The target was a hemerythrin HHE cation binding domain protein from Rhodocyclales. Its site was mostly helical, with adjoining loops, and mixed charged and hydrophobic side chains.

Target sequence: MKRHPHLVRLSREHHAALRLGRHLLAGGAAAELRAEHVALVTHFAEEERELAPLLETGGHGALAARLRAEHAHLRSLFATAADGVREAAAGQALIDHVRFEERELFPAIETLFEEVLP

Starting nanobody (VHH) binder: QVQLVESGGGMVQPGGSLRLSCAASGFTSPIFVSSWVRRAPGKGPEWVSYIWQGTGRADYADSVKGRFTISRDNAKNTLYLQMNSLKPEDTALYYCARGVAVGPGKLRTIWGQGTQVTVSS

Predicted starting complex, target first:
């Protein structure tokens, strides 16, 4: 699916996140997670700062709540996976979250963009 | 009540510069995005640039990247478009617009009346 131009960079960052998720599933990726951590939490914060309010105001409060909850869960999982503990759980959760965003969250956002962008 | 008023258009030679302004008044609702859109003679509307309220990030159409810069002055409630290295194909009526909340679950775009830019040798 072609992505709205404003979401293209976030979707490209999802490619790197999926790669990290696969490496965490395999194990031995704690150093890679530590190296990517700032980029991941910056990505989460950007989505929460810009996309969640649009969803909340646009009648998609449940998606905004799920976005915030999954980000909080991932931050918690990354804290232990960064030390090599439960990497597979963090990897699976990261993959599932990216799929949620690409398949459910972003389509809803693109519908809202039709209302606020000319 | 709510109003967007563009200014700064005019005639300029190729390679010249113009700065468009969009003064906003009467807005009390949350704003998500501010935009510049242009309509060239005989053409439909073409988005030019967006600036997002949540992050301040700007997006540009490929045809204007590197030449145009969108910005805003929150104290003056004014949106700007700096247009450099102007080309004849930039000739158009330029509108500003805002994507805003108008009620629970309701969003819409508010438009200005436009300012004419003519690039001619």
């Amino acid at each position: 699916m072609k992505r709205h131009p404003h979401l293209v960079r976030l979707s490209r960052e999802h490619h790197a996140a999926l790669r990290l998720g696969r490496h965490l599933l395999a194990g031995g990726a704690a150093a890679e997670l530590r190296a990517e951590h700032v980029a991941l939490v910056t990505h989460f914060a950007e989505e929460e700062r810009e996309l969640a309010p649009l969803l909340e105001t646009g009648g998609h409060g449940a998606l905004a709540a799920r976005l915030r909850a999954e980000h909080a869960h991932l931050r918690s999982l990354f804290a232990t996976a960064a030390d090599g503990v439960r990497e597979a759980a963090a990897g699976q959760a990261l993959i599932d979250h990216v799929r949620f965003e690409e398949r459910e969250l972003f389509p809803a956002i693109e519908t809202l963009f039709e209302e606020v962008l000319p | 009540q709510v109003q967007l008023v563009e200014s700064g258009g005019g005639m300029v030679q190729p390679g010249g510069s113009l700065r468009l302004s969009c003064a906003a008044s009467g807005f009390t609702s949350p704003i998500f995005v501010s935009s510049w859109v242009r309509r060239a003679p005989g053409k439909g509307p073409e988005w030019v640039s967006y600036i997002w309220q949540g992050t301040g990030r700007a997006d540009y159409a490929d045809s204007v990247k590197g030449r145009f810069t969108i910005s805003r002055d929150n104290a003056k409630n004014t949106l700007y478009l700096q247009m450099n290295s102007l080309k004849p194909e930039d000739t158009a009526l330029y509108y500003c617009a805002r994507g805003v909340a108008v009620g629970p679950g309701k969003l819409r775009t508010i438009w200005g009346q436009g300012t004419q830019v003519t690039v001619s040798s």

Residues were numbered sequentially along each chain, without an antibody scheme. All structures and binding effects here were computed, and none was measured in a laboratory.

The first candidate changed the binder's F to W at position 32, Y to F at 50 and D to N at 59. F32 had touched target L54 and T57, Y50 had touched target L117, and D59 had hydrogen-bonded to target H6. The predicted effect on affinity was detrimental. In a shifted pose, W32 kept only target L54, F50 met P5 and H6, and N59 bonded to R9. No single change could be blamed.

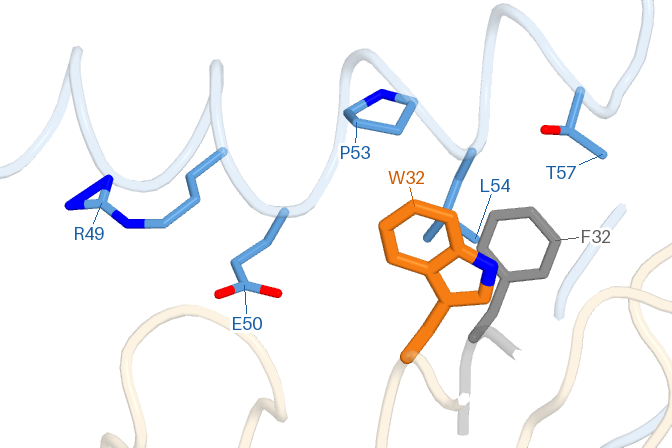
F to W at position 32 near target L54 and T57, with the old side chain gray, the new one orange and target residues blue. Each close-up shows one of several predicted models, with close polar atoms joined by dashes; only those that persist from model to model count as bonds in the text.

Next came R to T at position 57, in CDR2. The arginine had hydrogen-bonded to the backbone of target H6 and formed a salt bridge with E46, close to R9. This change was predicted to weaken the interaction greatly. No reliable pose emerged, plausibly because short, neutral threonine could not replace the salt bridge.

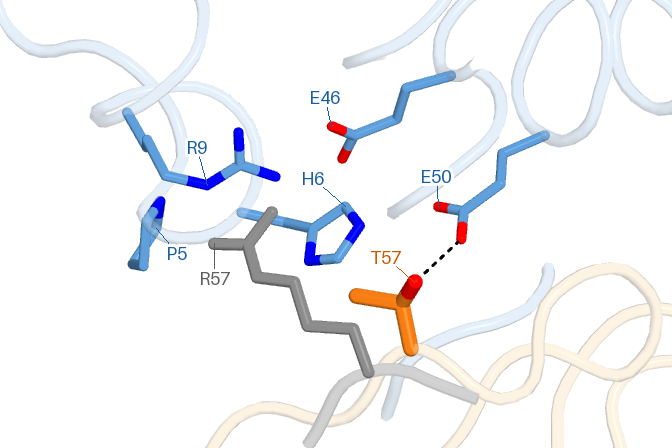
R to T at position 57, with target H6, R9, E46 and E50.

V to I at position 33 altered a CDR1 residue resting against target V116 and L117. Once it was introduced, the nanobody became a weaker binder in the prediction. Its placement was uncertain, so contacts could not explain the loss.

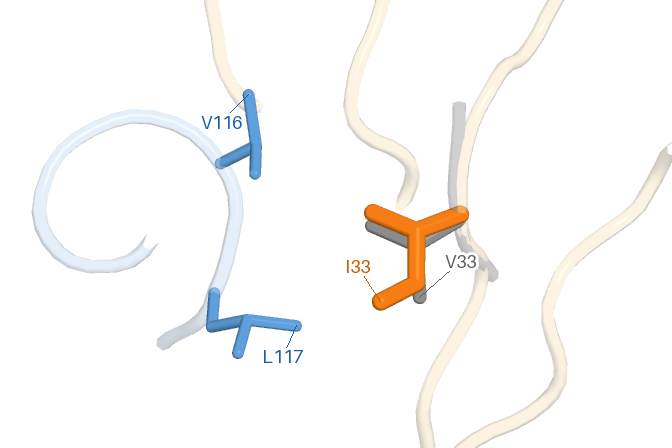
V to I at position 33, overlaid on the earlier pose beside target V116 and L117.

V to I at position 33 was then combined with two CDR3 changes, G to N at 105 and L to V at 107. G105 had bonded backbone to backbone with target T57, and L107 had touched target G58, L112 and V116. The computed verdict was improved binding, and all three entered the running best. The pose shifted: I33 met target H6, N105 kept the backbone bond and added G59, and V107 settled against L54 and T57. The smaller valine may have allowed a different seating.

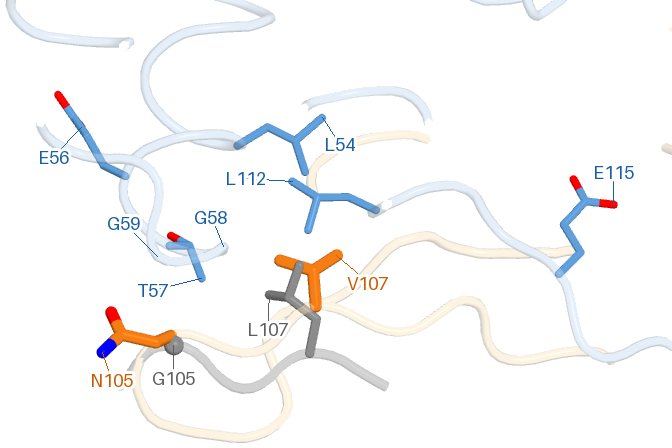
L to V at position 107 and G to N at 105, with target L54, T57, G59 and L112.

V to L at position 107 reverted the residue now touching target L54 and T57. Relative to the running best, it greatly weakened the modelled association. Leucine reached target T57, L112 and V116, but both it and binder W52 lost L54. This isolated valine's value in this background, probably a matter of fit against the helix.

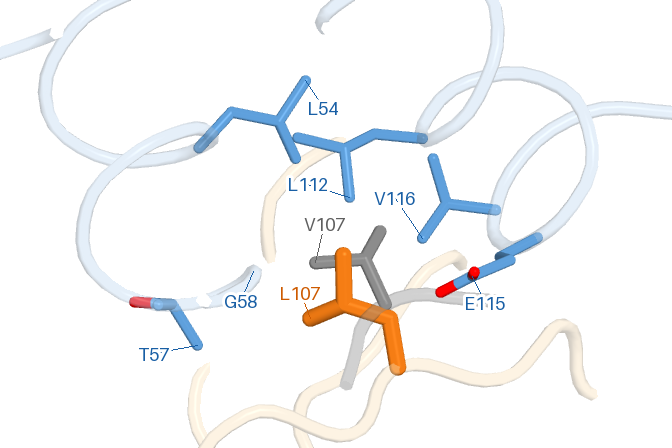
V to L at position 107, with target L54, T57, L112 and V116.

G to A at position 54 added a methyl group where the CDR2 backbone hydrogen-bonded to target R49. The expected effect on affinity was beneficial, and alanine was carried forward. That bond remained, while binder S35 lost its bond to target H6. The contacts did not explain the gain, though alanine may have steadied the loop.

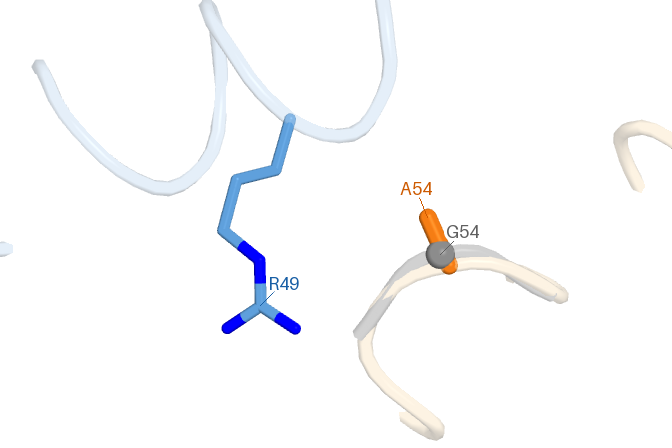
G to A at position 54, beside target R49.

Another candidate combined W to F at position 52, N to G at 105 and R to K at 108. W52 had lain against target E50, L51 and L54, N105 had engaged target T57 and G59, and R108 had lacked a lasting partner. Together, the changes sharply weakened the predicted interaction, leaving no dependable pose. Losing the broad tryptophan ring was a plausible cause, but was not tested alone.

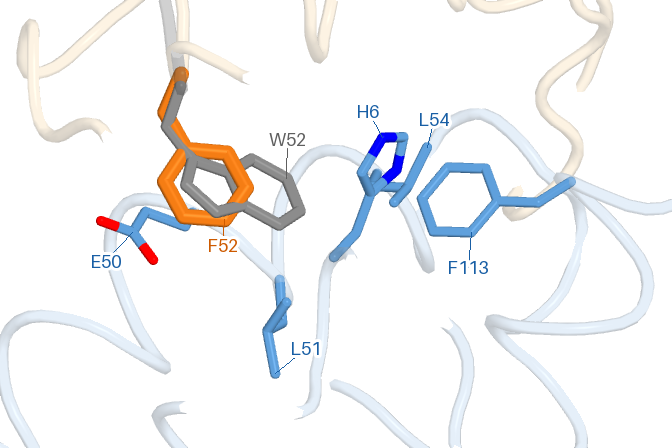
W to F at position 52, overlaid on the earlier pose near target E50, L51 and L54.

P to I at position 30, I to T at 31 and Q to E at 53 altered CDR1 and CDR2 residues with no persistent target contact. With these in place, modelled binding became neither tighter nor weaker, and the running best stayed. The new side chains also found no regular partners, which probably explained the tolerance.

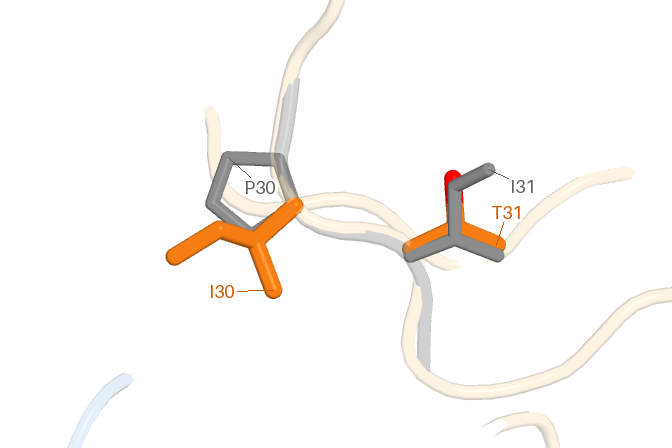
P to I at position 30 and I to T at 31, with no target residue near enough to draw.

F to N at position 32 replaced a ring covering target P53, L54 and T57. The predicted verdict was greatly reduced binding. The binder could not be placed reliably, and a small polar amide was presumably a poor match for this largely hydrophobic patch.

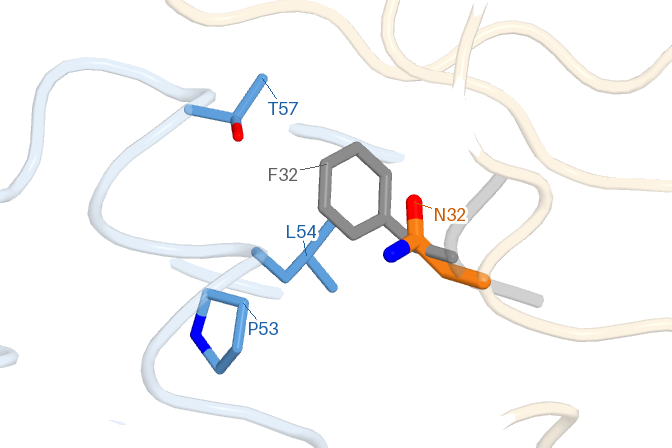
F to N at position 32, with target P53, L54 and T57.

D to Y at position 59 replaced a CDR2 residue that by then only grazed target R9. Relative to the running best, it strengthened the computed association and was kept. Tyrosine lay against target P5 and H6 and hydrogen-bonded to H6, its ring probably supplying surface that aspartate lacked. Binder I33 moved from target H6 to L117, and binder S35 and V37 regained target P118.

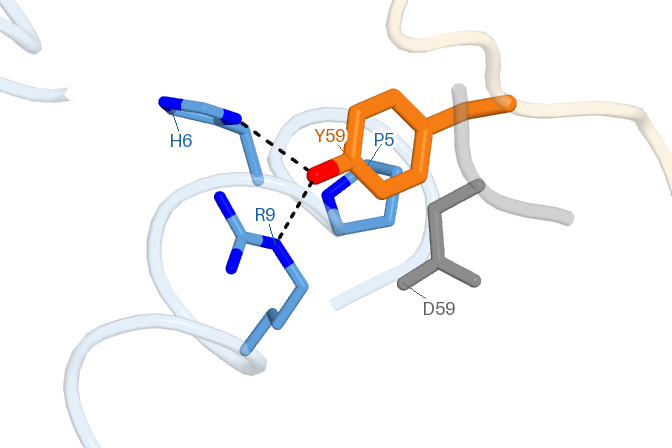
D to Y at position 59, with target P5, H6 and R9.

Next were A to E at position 54, Y to N at 59 and G to V at 99. A54 and G99 had only brushed target R49 and V116 respectively, while Y59 had held target P5 and H6. The modelled effect on affinity was detrimental. E54 still only brushed target R49, N59 bonded to R9, and V99 met F113. The pose moved and binder S35 and V37 lost target P118, possibly contributing to the decline.

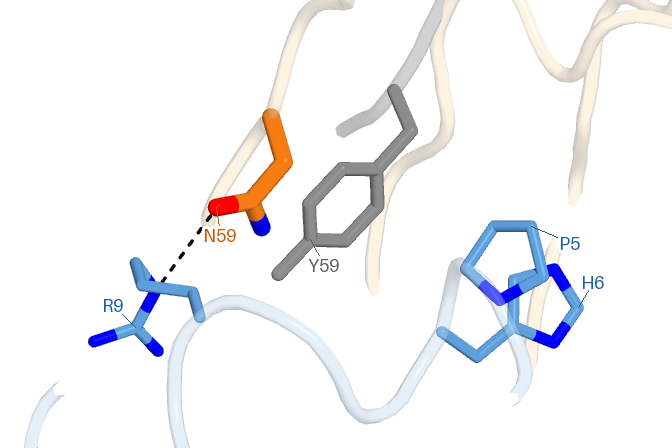
Y to N at position 59, with target P5, H6 and R9.

Y to F at position 50, R to F at 57 and Y to F at 59 came together in CDR2. Both tyrosines had hydrogen-bonded to target H6, and R57 had formed salt bridges with target E46 and E50. The set was expected to weaken the interaction severely. No trustworthy pose resulted. Phenylalanine could supply none of those polar bonds, a likely reason, though the individual costs were unresolved.

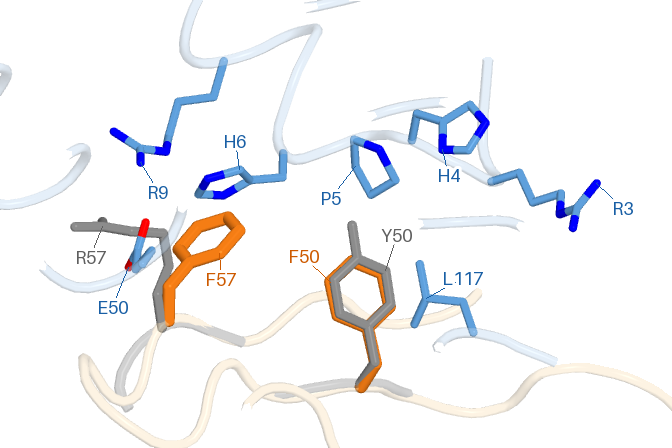
R to F at position 57 and Y to F at 50, overlaid on the earlier pose near target H6, R9, E50 and L117.

Y to N at position 59 was then made alone, removing the ring from target P5 and H6. Once it was introduced, the nanobody became a much weaker predicted binder. Asparagine only skimmed target R9, the pose shifted, and contacts with target L117 and P118 were lost. Tyrosine thus appeared to support the seating of the whole binder.

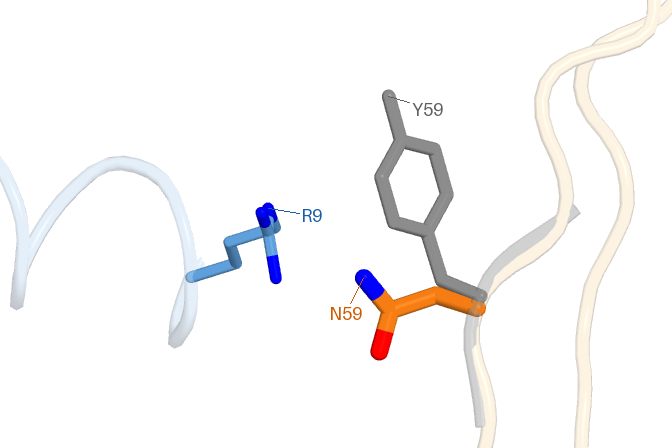
Y to N at position 59 near target R9, with the old binder overlaid on the new pose.

The following candidate carried Y to D at position 50, G to Y at 99 and N to S at 105. Y50 had touched target P5 and L117 and bonded to the H6 backbone, G99 had grazed target V116, and N105 had engaged target T57 and G59. The computed verdict was greatly reduced binding. In an altered pose, D50 bonded to target H6 and Y99 met F113, but S105 lost the T57 bond. The new contacts apparently could not offset the losses, which included contacts with target L117 and P118.

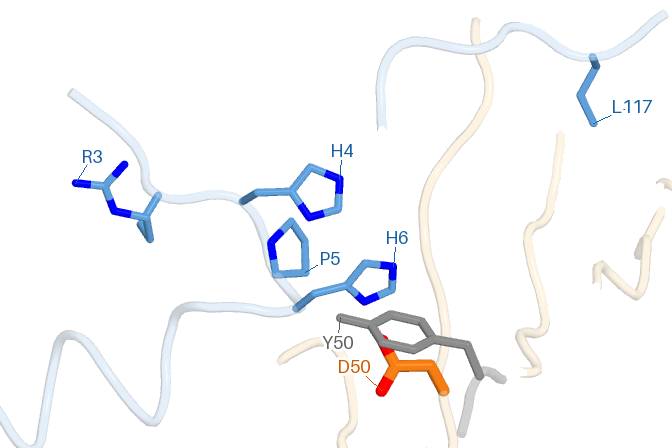
Y to D at position 50, with target P5, H6 and L117.

R to K at position 57 kept the positive charge that paired with target E46 and E50. Relative to the running best, it weakened the predicted association. Lysine bridged to E46 alone, still near target R9, suggesting that arginine's broad guanidinium group spanned the acidic patch better.

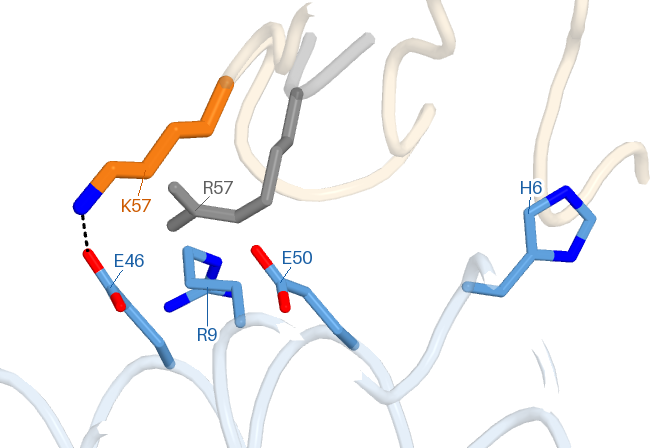
R to K at position 57, with target R9, E46 and E50.

F to Y at position 32, T to Y at 55 and N to F at 105 followed. F32 had covered target P53, L54 and T57, T55 had touched target R49 and bonded to E50, and N105 had engaged target T57 and G59. The expected effect on affinity was strongly detrimental. Y55 spread along the target helix from T42 to E50, but Y32 kept only L54 and F105 lost the T57 bond. The added bulk may have forced the accompanying pose shift, in which binder R57 lost its bridge to target E50.

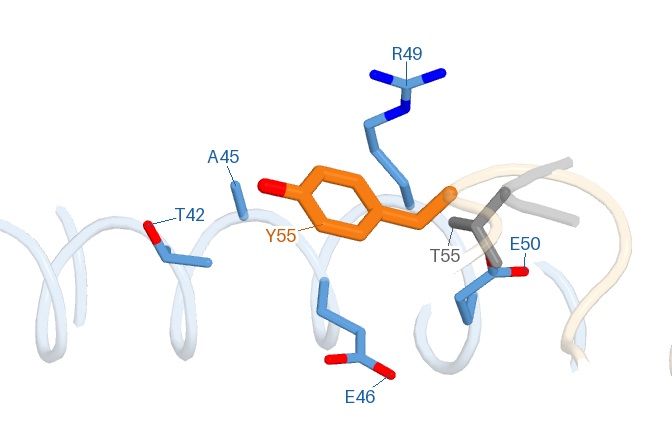
T to Y at position 55, with target T42, A45, E46, R49 and E50.

A further candidate combined Y to F at position 50, K to L at 106 and T to W at 109. The old residues had hydrogen-bonded to the target backbone at H6, T57 and E115 respectively. These changes greatly weakened the modelled interaction. The binder shifted, F50 and L106 lost their bonds, and W109 met target H6 and F113 while retaining a backbone bond to E115. Extra hydrophobic contact seemingly did not repay the lost polar bonds.

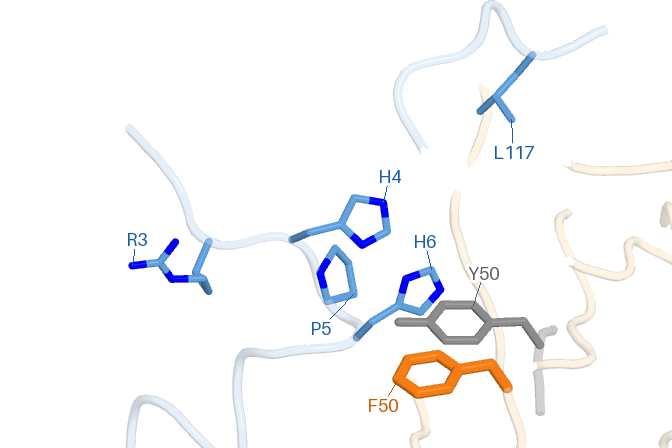
Y to F at position 50, with target P5, H6 and L117.

The best design overall carried V to I at position 33, G to A at 54, D to Y at 59, G to N at 105 and L to V at 107. It was predicted to bind far better than the start, with a confidently modelled interface.

Final sequence: QVQLVESGGGMVQPGGSLRLSCAASGFTSPIFISSWVRRAPGKGPEWVSYIWQATGRAYYADSVKGRFTISRDNAKNTLYLQMNSLKPEDTALYYCARGVAVGPNKVRTIWGQGTQVTVSS

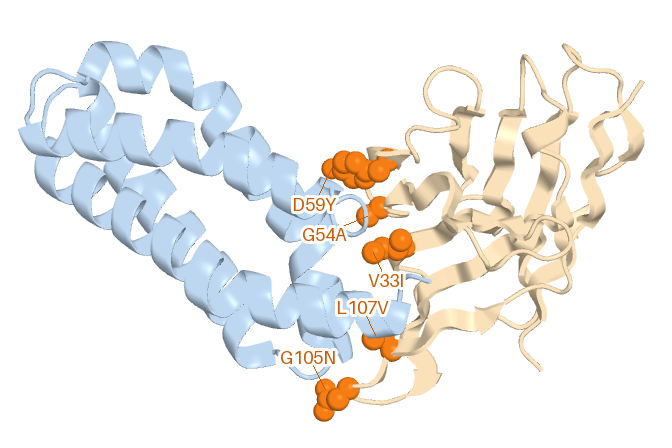
The whole final complex, with the target pale blue, the binder pale orange and side chains differing from the start as orange spheres.

The predictions favored an interface built around the binder's CDR2: tyrosine at 59 against target P5 and H6, arginine at 57 across target E46 and E50, and alanine over glycine at 54. They also favored phenylalanine at binder position 32 and compact valine at 107 against target L54 and T57. Binder Y50, W52 and T55 contributed packing and hydrogen bonds, while N105, K106 and T109 held the target backbone, though these were changed only in combinations. Binder I33, S35, V37 and W111 cradled the target's terminal L117 and P118, with isoleucine favored only alongside the CDR3 changes.

The predictions disfavored asparagine in place of the rings at binder positions 32 and 59, threonine or lysine at 57, and leucine at 107. They also went against combinations that removed the hydroxyl at 50, shrank the ring at 52, or put bulky rings at 55, 105 or 109.